Biochemist: The target is the bacterial flagellar basal-body rod protein FlgC: MDLFTAMDINASGLRAQRTRMNIISSNIANAQTTRTKEGGPYKRRDVILRSVPFEKVLSGVEVEGVVKDPSPGKRVYDPSNPDADKDGYITMPNVNIMEEMVDMIGAERAFEANTTSIKAAKDMALKAIDIGR

The starting minibinder is: SEKEKLEKKLERLNEEFEDLVEDFKKKLKKIKKYFKDKDEDDDDDDDDEIFKKAKKILKEMLRIQRKYEKKLKEFRKVFKKLERAER

Folding the sequences together gives this model.
Amino acid sequence: MDLFTAMDINASGLRAQRTRMNIISSNIANAQTTRTKEGGPYKRRDVILRSVPFEKVLSGVEVEGVVKDPSPGKRVYDPSNPDADKDGYITMPNVNIMEEMVDMIGAERAFEANTTSIKAAKDMALKAIDIGR
Amino acid sequence: SEKEKLEKKLERLNEEFEDLVEDFKKKLKKIKKYFKDKDEDDDDDDDDEIFKKAKKILKEMLRIQRKYEKKLKEFRKVFKKLERAER
């Protein structure tokens, strides 16, 4: 396997994780948004990833799209809220902050893996140059 | 020599990657602490403050990701130059 191919595979993961981080940021920023411009509470968004081949046995990733999570939001009795329905309930966004934080761990791990891979690639390249002199 | 300059640049970039990873980890830990200590559902003022702080940190984390990716492109270019240097 070419070391540049390995770096490109890792870079695809980092780009995918950054897109995911943008979506996570939107979900967290709107975790309390009970009424959007389209009406109703903010719906959690998630990324769809797809495998991108690098040679026959290697795969990277890319973002295929962004979808709304269909899960129901929590209903909370709050009749003084202007977004309350006729029964006095609001529907909260279906955003679970702890689950969003678990998704952020993926970005951290991608950074760690790529940093280790880059150091190894540099060390191997420097040894190859020294041997070839 | 050009080879020594390129090698030093690769070492500096590796140090910068490590620093960026450590900064990202600190930001993630800080967000986790903000929400881990939250224990009241009906205190809207506290919730607004926590989410405001989290938004700021998430923006910083996104900035770290962009910087890392830019430096990765730079690393790749320097590494390619080093490989092309003949022995």

Structural biologist: All structures here are modeled, so every effect on binding is a prediction, not a measurement.

Biochemist: What does swapping the binder's leucine 62 to isoleucine do?

Structural biologist: The mutant ranks higher and becomes the baseline. On the binder's second helix, Ile62 keeps leucine's contacts with the target's Met21 and Asn22 and adds Arg18. Branching nearer the backbone may fit this patch better.

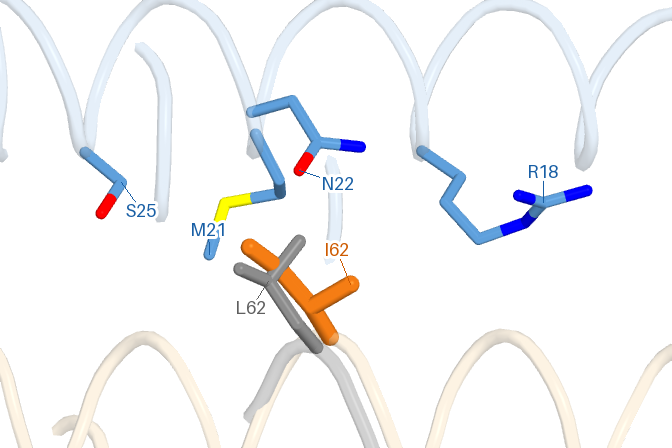
Leucine 62 (gray) to isoleucine (orange), with the target's Arg18, Met21, Asn22 and Ser25 in blue. Dashes in these pictures mark polar contacts in a single prediction; the discussion ignores those that don't recur across predictions.

Biochemist: And phenylalanine 79 to leucine, farther along that helix?

Structural biologist: Its rank is about the same, so the baseline stays. Leucine still meets the target's Leu3 and Phe4 but loses Ala125, suggesting that the ring's extra reach is dispensable.

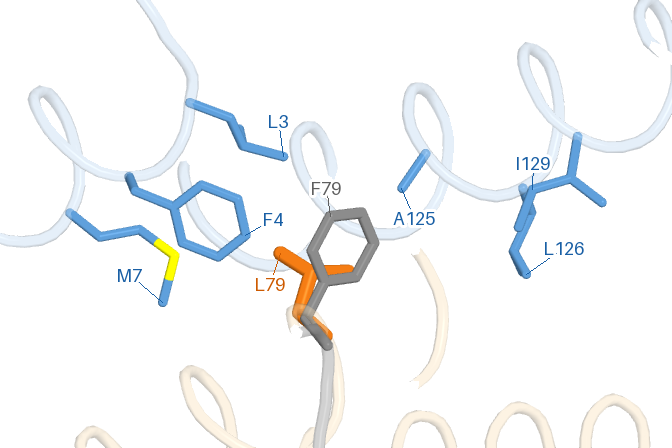
Phenylalanine 79 to leucine, near the target's Leu3, Phe4 and Ala125.

Biochemist: How about lysine 25 to methionine, on the first helix?

Structural biologist: That ranks far lower. Lysine lies against the target's Glu108 and forms a salt bridge with Glu112. Methionine only touches Glu112, and binder Glu11 also loses its bridge to target Lys122. This acidic patch probably needs a positive partner.

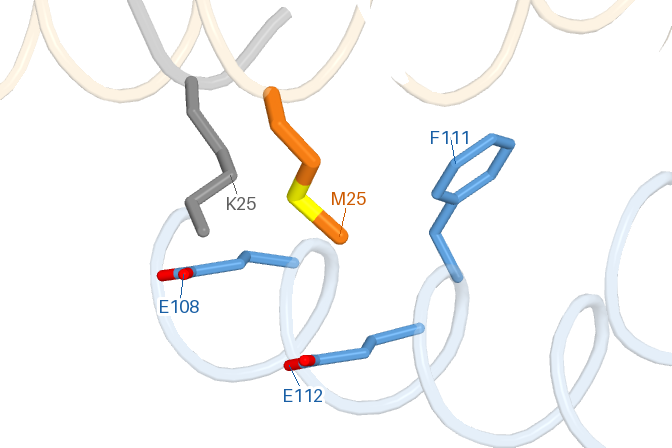
Lysine 25 to methionine, beside the target's Glu108 and Glu112.

Biochemist: What happens with glutamine 65 to methionine?

Structural biologist: The ranking holds roughly level. Methionine keeps glutamine's contacts with the target's Arg18, Met21 and Phe111 and adds Gln17. The two have similar lengths, so filling the space may matter more than the amide.

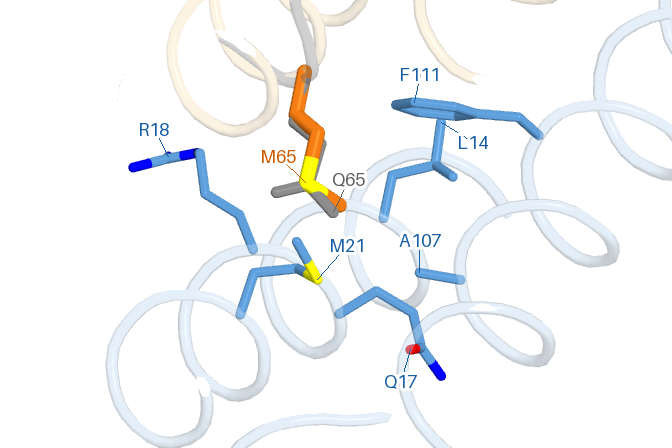
Glutamine 65 to methionine, among the target's Gln17, Arg18, Met21 and Phe111.

Biochemist: Back at the binder's phenylalanine, what about phenylalanine 79 to isoleucine?

Structural biologist: It ranks alongside the baseline. Isoleucine gives up the target's Leu3 and Ala125 and retains Phe4. All the side chains tried here are hydrophobic and reach Phe4, which may be enough.

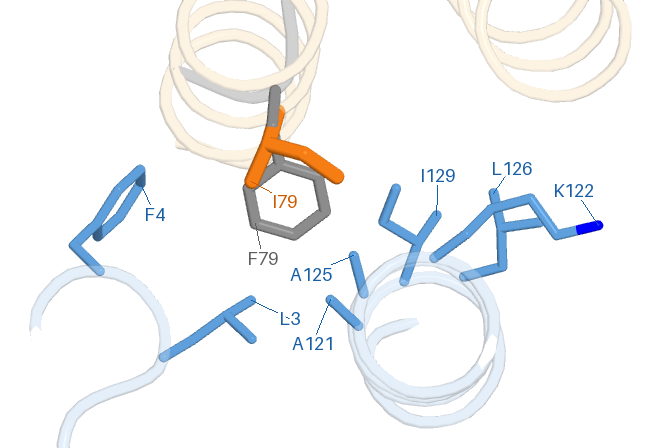
Phenylalanine 79 to isoleucine, with the target's Leu3, Phe4 and Ala125.

Biochemist: And glutamine 65 to alanine?

Structural biologist: This mutant ranks lower. Alanine still contacts the target's Arg18, Met21 and Phe111, but nearby binder Met61 loses Met21, and binder Ile31 and Leu58 lose target Met104. A methyl group may underfill the space that glutamine or methionine occupies, shifting the surrounding packing.

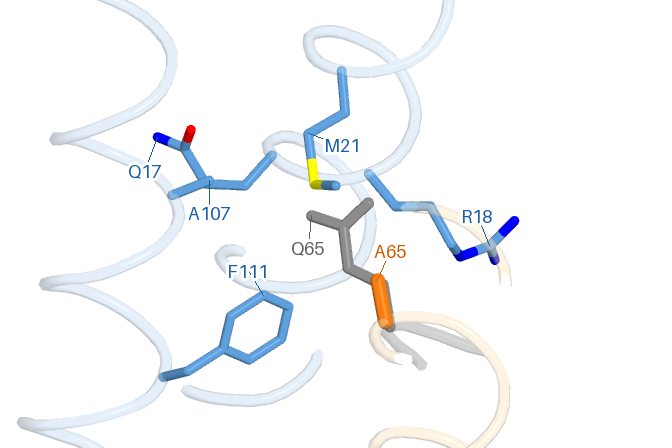
Glutamine 65 to alanine, facing the target's Arg18, Met21 and Phe111.

Biochemist: How does lysine 55 to histidine fare?

Structural biologist: It ranks higher, and the baseline now carries both Ile62 and His55. Lysine only grazes the target's Ala29, whereas histidine rests against Ala29 and Ser25 and hydrogen-bonds to the serine. Binder Leu58 also gains target Met21 and Ile24. A compact polar ring seems to suit these small residues better than a long, flexible chain.

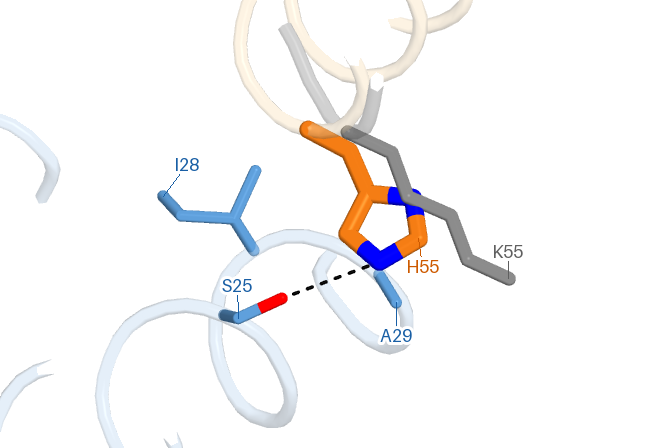
Lysine 55 to histidine, next to the target's Ser25, Ile28 and Ala29.

Biochemist: Near the binder's C-terminus, what about glutamate 86 to methionine?

Structural biologist: There is no real change in rank. Both side chains touch the target's Ile129, and offering it a more hydrophobic partner brings no evident benefit.

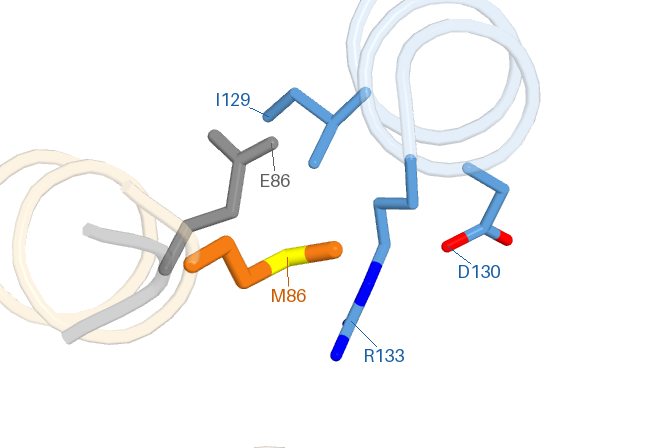
Glutamate 86 to methionine, near the target's Ile129.

Biochemist: At the other terminus, lysine 3 to arginine?

Structural biologist: The two rank about equally. Lysine sits near the target's like-charged Arg133, while arginine forms a salt bridge with Asp130. That looks favorable, but a pairing at the edge of the interface may contribute little.

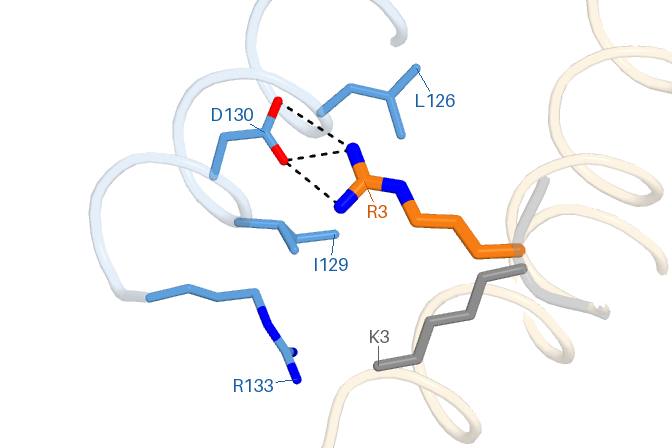
Lysine 3 to arginine, with the target's Asp130 and Arg133.

Biochemist: What does arginine 76 to lysine do?

Structural biologist: It leaves the rank essentially unchanged. Lysine preserves the contacts with the target's Phe4 and Met7 and the salt bridge to Asp8. Either long, positive side chain appears to serve.

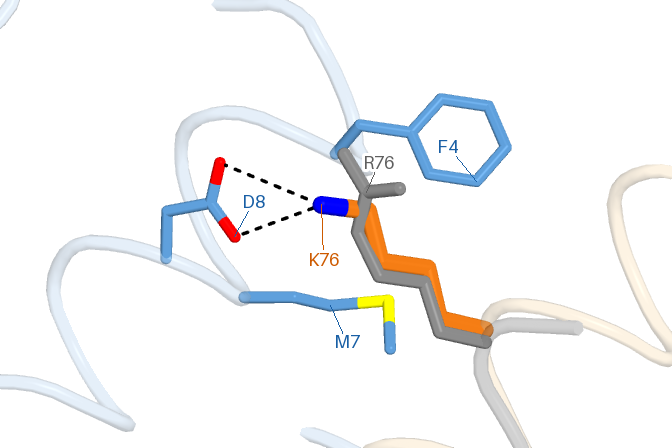
Arginine 76 to lysine, against the target's Phe4, Met7 and Asp8.

Biochemist: And reversing a charge, glutamate 83 to arginine?

Structural biologist: This one ranks level with the baseline. Arginine leans on the target's Phe4, which glutamate hardly reaches, and binder Lys3 gains a bridge to target Asp130. Those additions bring no clear advantage.

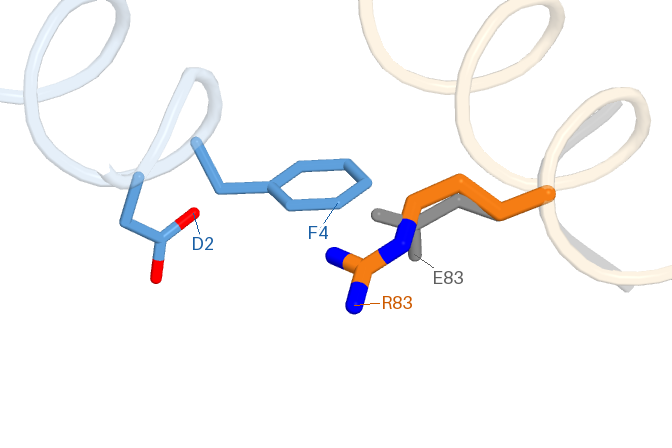
Glutamate 83 to arginine, near the target's Asp2 and Phe4.

Biochemist: What about isoleucine 64 to leucine?

Structural biologist: The rank hardly moves. Either isomer only brushes the target's Phe111, so branching probably matters little here, although binder Tyr68 picks up a contact with target Asn114.

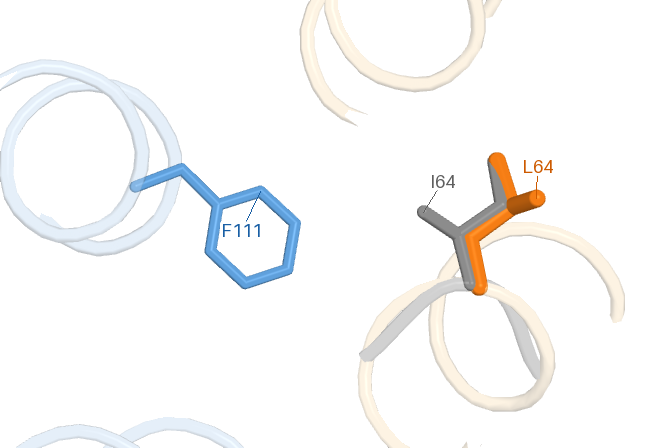
Isoleucine 64 to leucine, beside the target's Phe111.

Biochemist: How does aspartate 48 to histidine compare?

Structural biologist: It ranks about the same. Early in the binder's second helix, histidine turns a glancing contact with the target's Gln32 into a hydrogen bond. That loop residue is peripheral, where water may be an equally good partner.

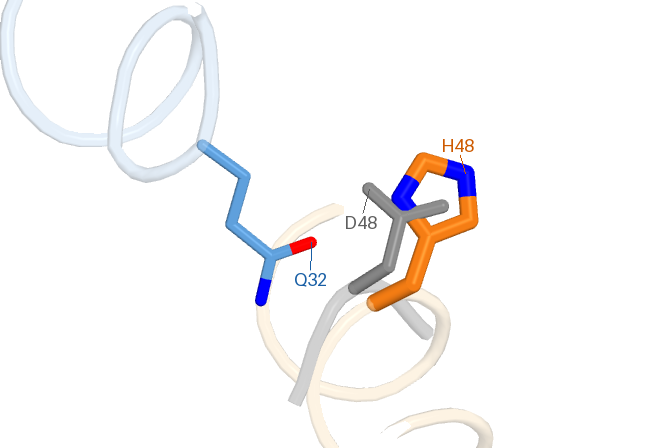
Aspartate 48 to histidine, with the target's Gln32.

Biochemist: What comes of lysine 25 to alanine?

Structural biologist: The mutant ranks lower. Alanine has no stable contact with the target, abandoning Glu108 and Glu112, and binder Glu18 loses its bridge to target Lys119. Both uncharged replacements lose ground, which points to the charge, though the contacts don't explain why methionine costs more.

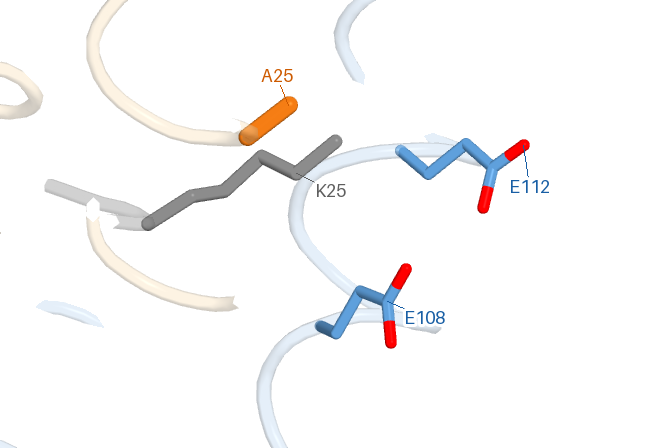
Lysine 25 to alanine, opposite the target's Glu108 and Glu112.

Biochemist: And arginine 66 to alanine?

Structural biologist: Their ranks are comparable. Alanine still touches the target's Arg18, so the long side chain seems unnecessary. Removing a positive charge beside that arginine gives no clear gain either.

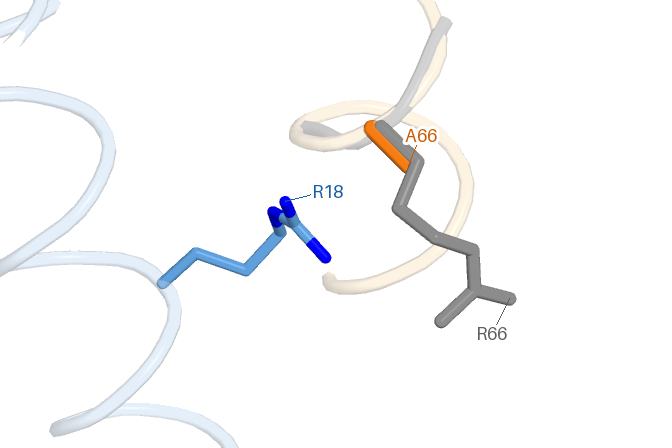
Arginine 66 to alanine, next to the target's Arg18.

Biochemist: What about phenylalanine 24 to tyrosine, on the first helix?

Structural biologist: That swap ranks lower. Phenylalanine nestles among the target's Met21, Ala107, Glu108 and Phe111, while tyrosine keeps only Phe111. Neighboring binder Lys25 also loses target Glu108. The added hydroxyl probably fits poorly in this largely nonpolar pocket and displaces the ring.

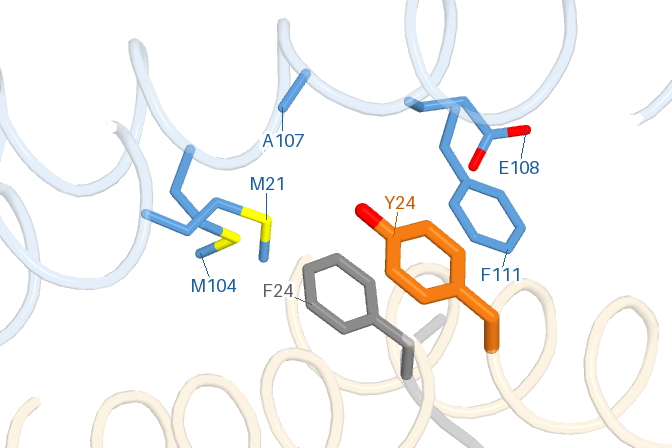
Phenylalanine 24 to tyrosine, among the target's Met21, Ala107, Glu108 and Phe111.

Biochemist: How does glutamine 65 to arginine turn out?

Structural biologist: It ranks below the baseline. Arginine keeps the target's Phe111 and hydrogen-bonds to the backbone of Ala107, but loses Arg18 and Met21. Binder Ile62 and Arg66 lose target Arg18 too, and binder Tyr68 drops its hydrogen bond to the backbone of target Thr115. A bulky positive group may be hard to accommodate so close to Arg18.

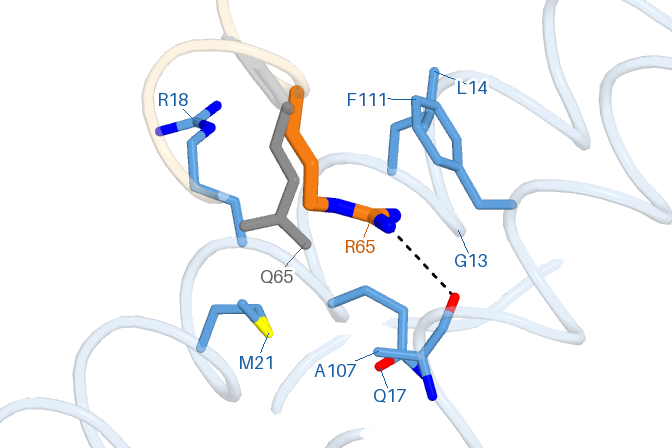
Glutamine 65 to arginine, with the target's Arg18, Met21, Ala107 and Phe111.

Biochemist: And aspartate 47 to histidine?

Structural biologist: The ranking is effectively a tie. Histidine hydrogen-bonds to the target's Gln32, which aspartate only skims. As at binder position 48, bonding to this loop seems to count for little.

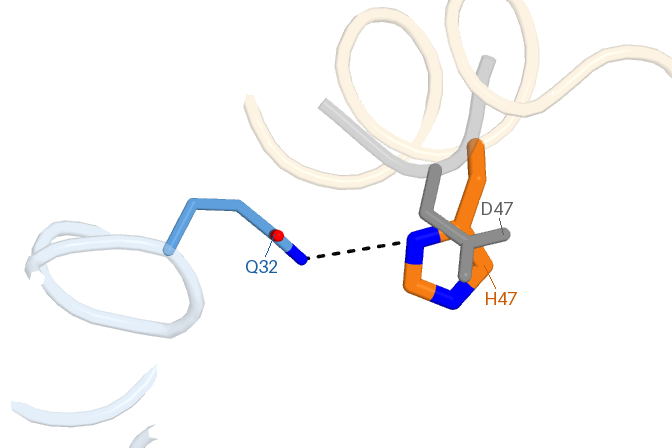
Aspartate 47 to histidine, beside the target's Gln32.

Biochemist: What does asparagine 14 to tyrosine do?

Structural biologist: It ranks much like the baseline. Asparagine makes faint contact with the target's Ile118, Lys119 and Lys122, whereas tyrosine lies against both lysines. Binder Glu18 loses its salt bridge to Lys119, however, so the gain and loss may cancel.

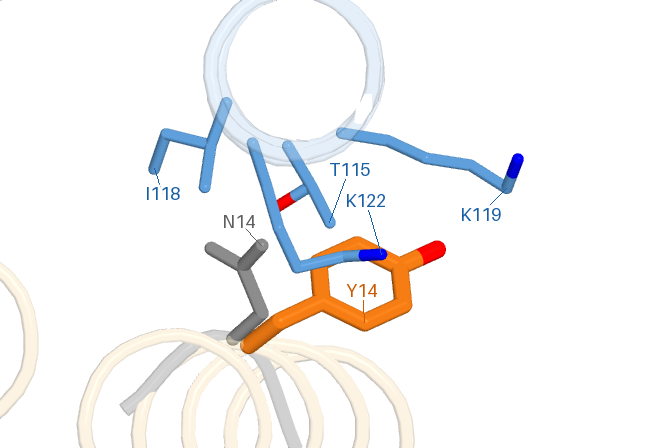
Asparagine 14 to tyrosine, near the target's Ile118, Lys119 and Lys122.

Biochemist: Which design comes out best overall?

Structural biologist: The one carrying leucine 62 to isoleucine and lysine 55 to histidine. It ranks higher than the start, and its interface is predicted with confidence.

Its sequence is: SEKEKLEKKLERLNEEFEDLVEDFKKKLKKIKKYFKDKDEDDDDDDDDEIFKKAHKILKEMIRIQRKYEKKLKEFRKVFKKLERAER

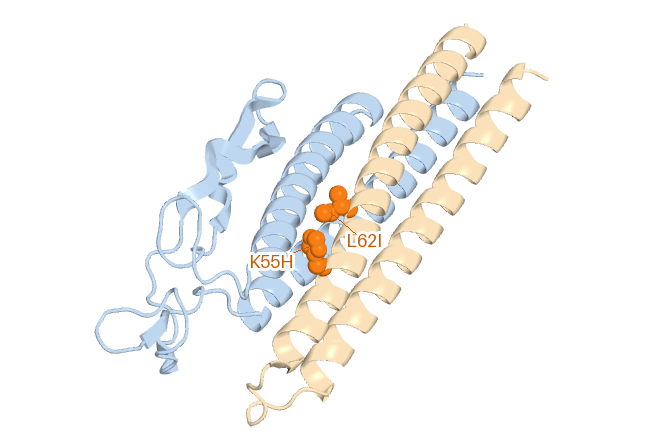
The whole final complex, with the target pale blue, the binder pale orange and the changed side chains as orange spheres.

Biochemist: So what does this target want from a binder?

Structural biologist: The predictions favor two helices with a hydrophobic center. Binder Phe24 fills the pocket by the target's Met21 and Phe111, and Lys25 supplies a positive charge for target Glu112. Position 65 favors a medium-length, uncharged side chain, glutamine or methionine. Isoleucine at 62 suits the patch around target Arg18, and histidine at 55 offers target Ser25 a hydrogen bond.

Toward one end, the target's Phe4 accepts any of the hydrophobic residues tried at binder position 79, and its Asp8 pairs with arginine or lysine at 76. Binder Leu28, Leu58, Tyr68, Leu72 and Phe75 add packing, and binder Glu11, Glu18 and Glu69 pair with target Lys122, Lys119 and Arg18, respectively, though no swap tests these directly.

The predictions argue against removing the charge at binder position 25, adding a hydroxyl at 24, or putting something tiny, or bulky and positive, at 65. Extra contacts at the edges, such as the target's Gln32 or Asp130, bring little predicted benefit.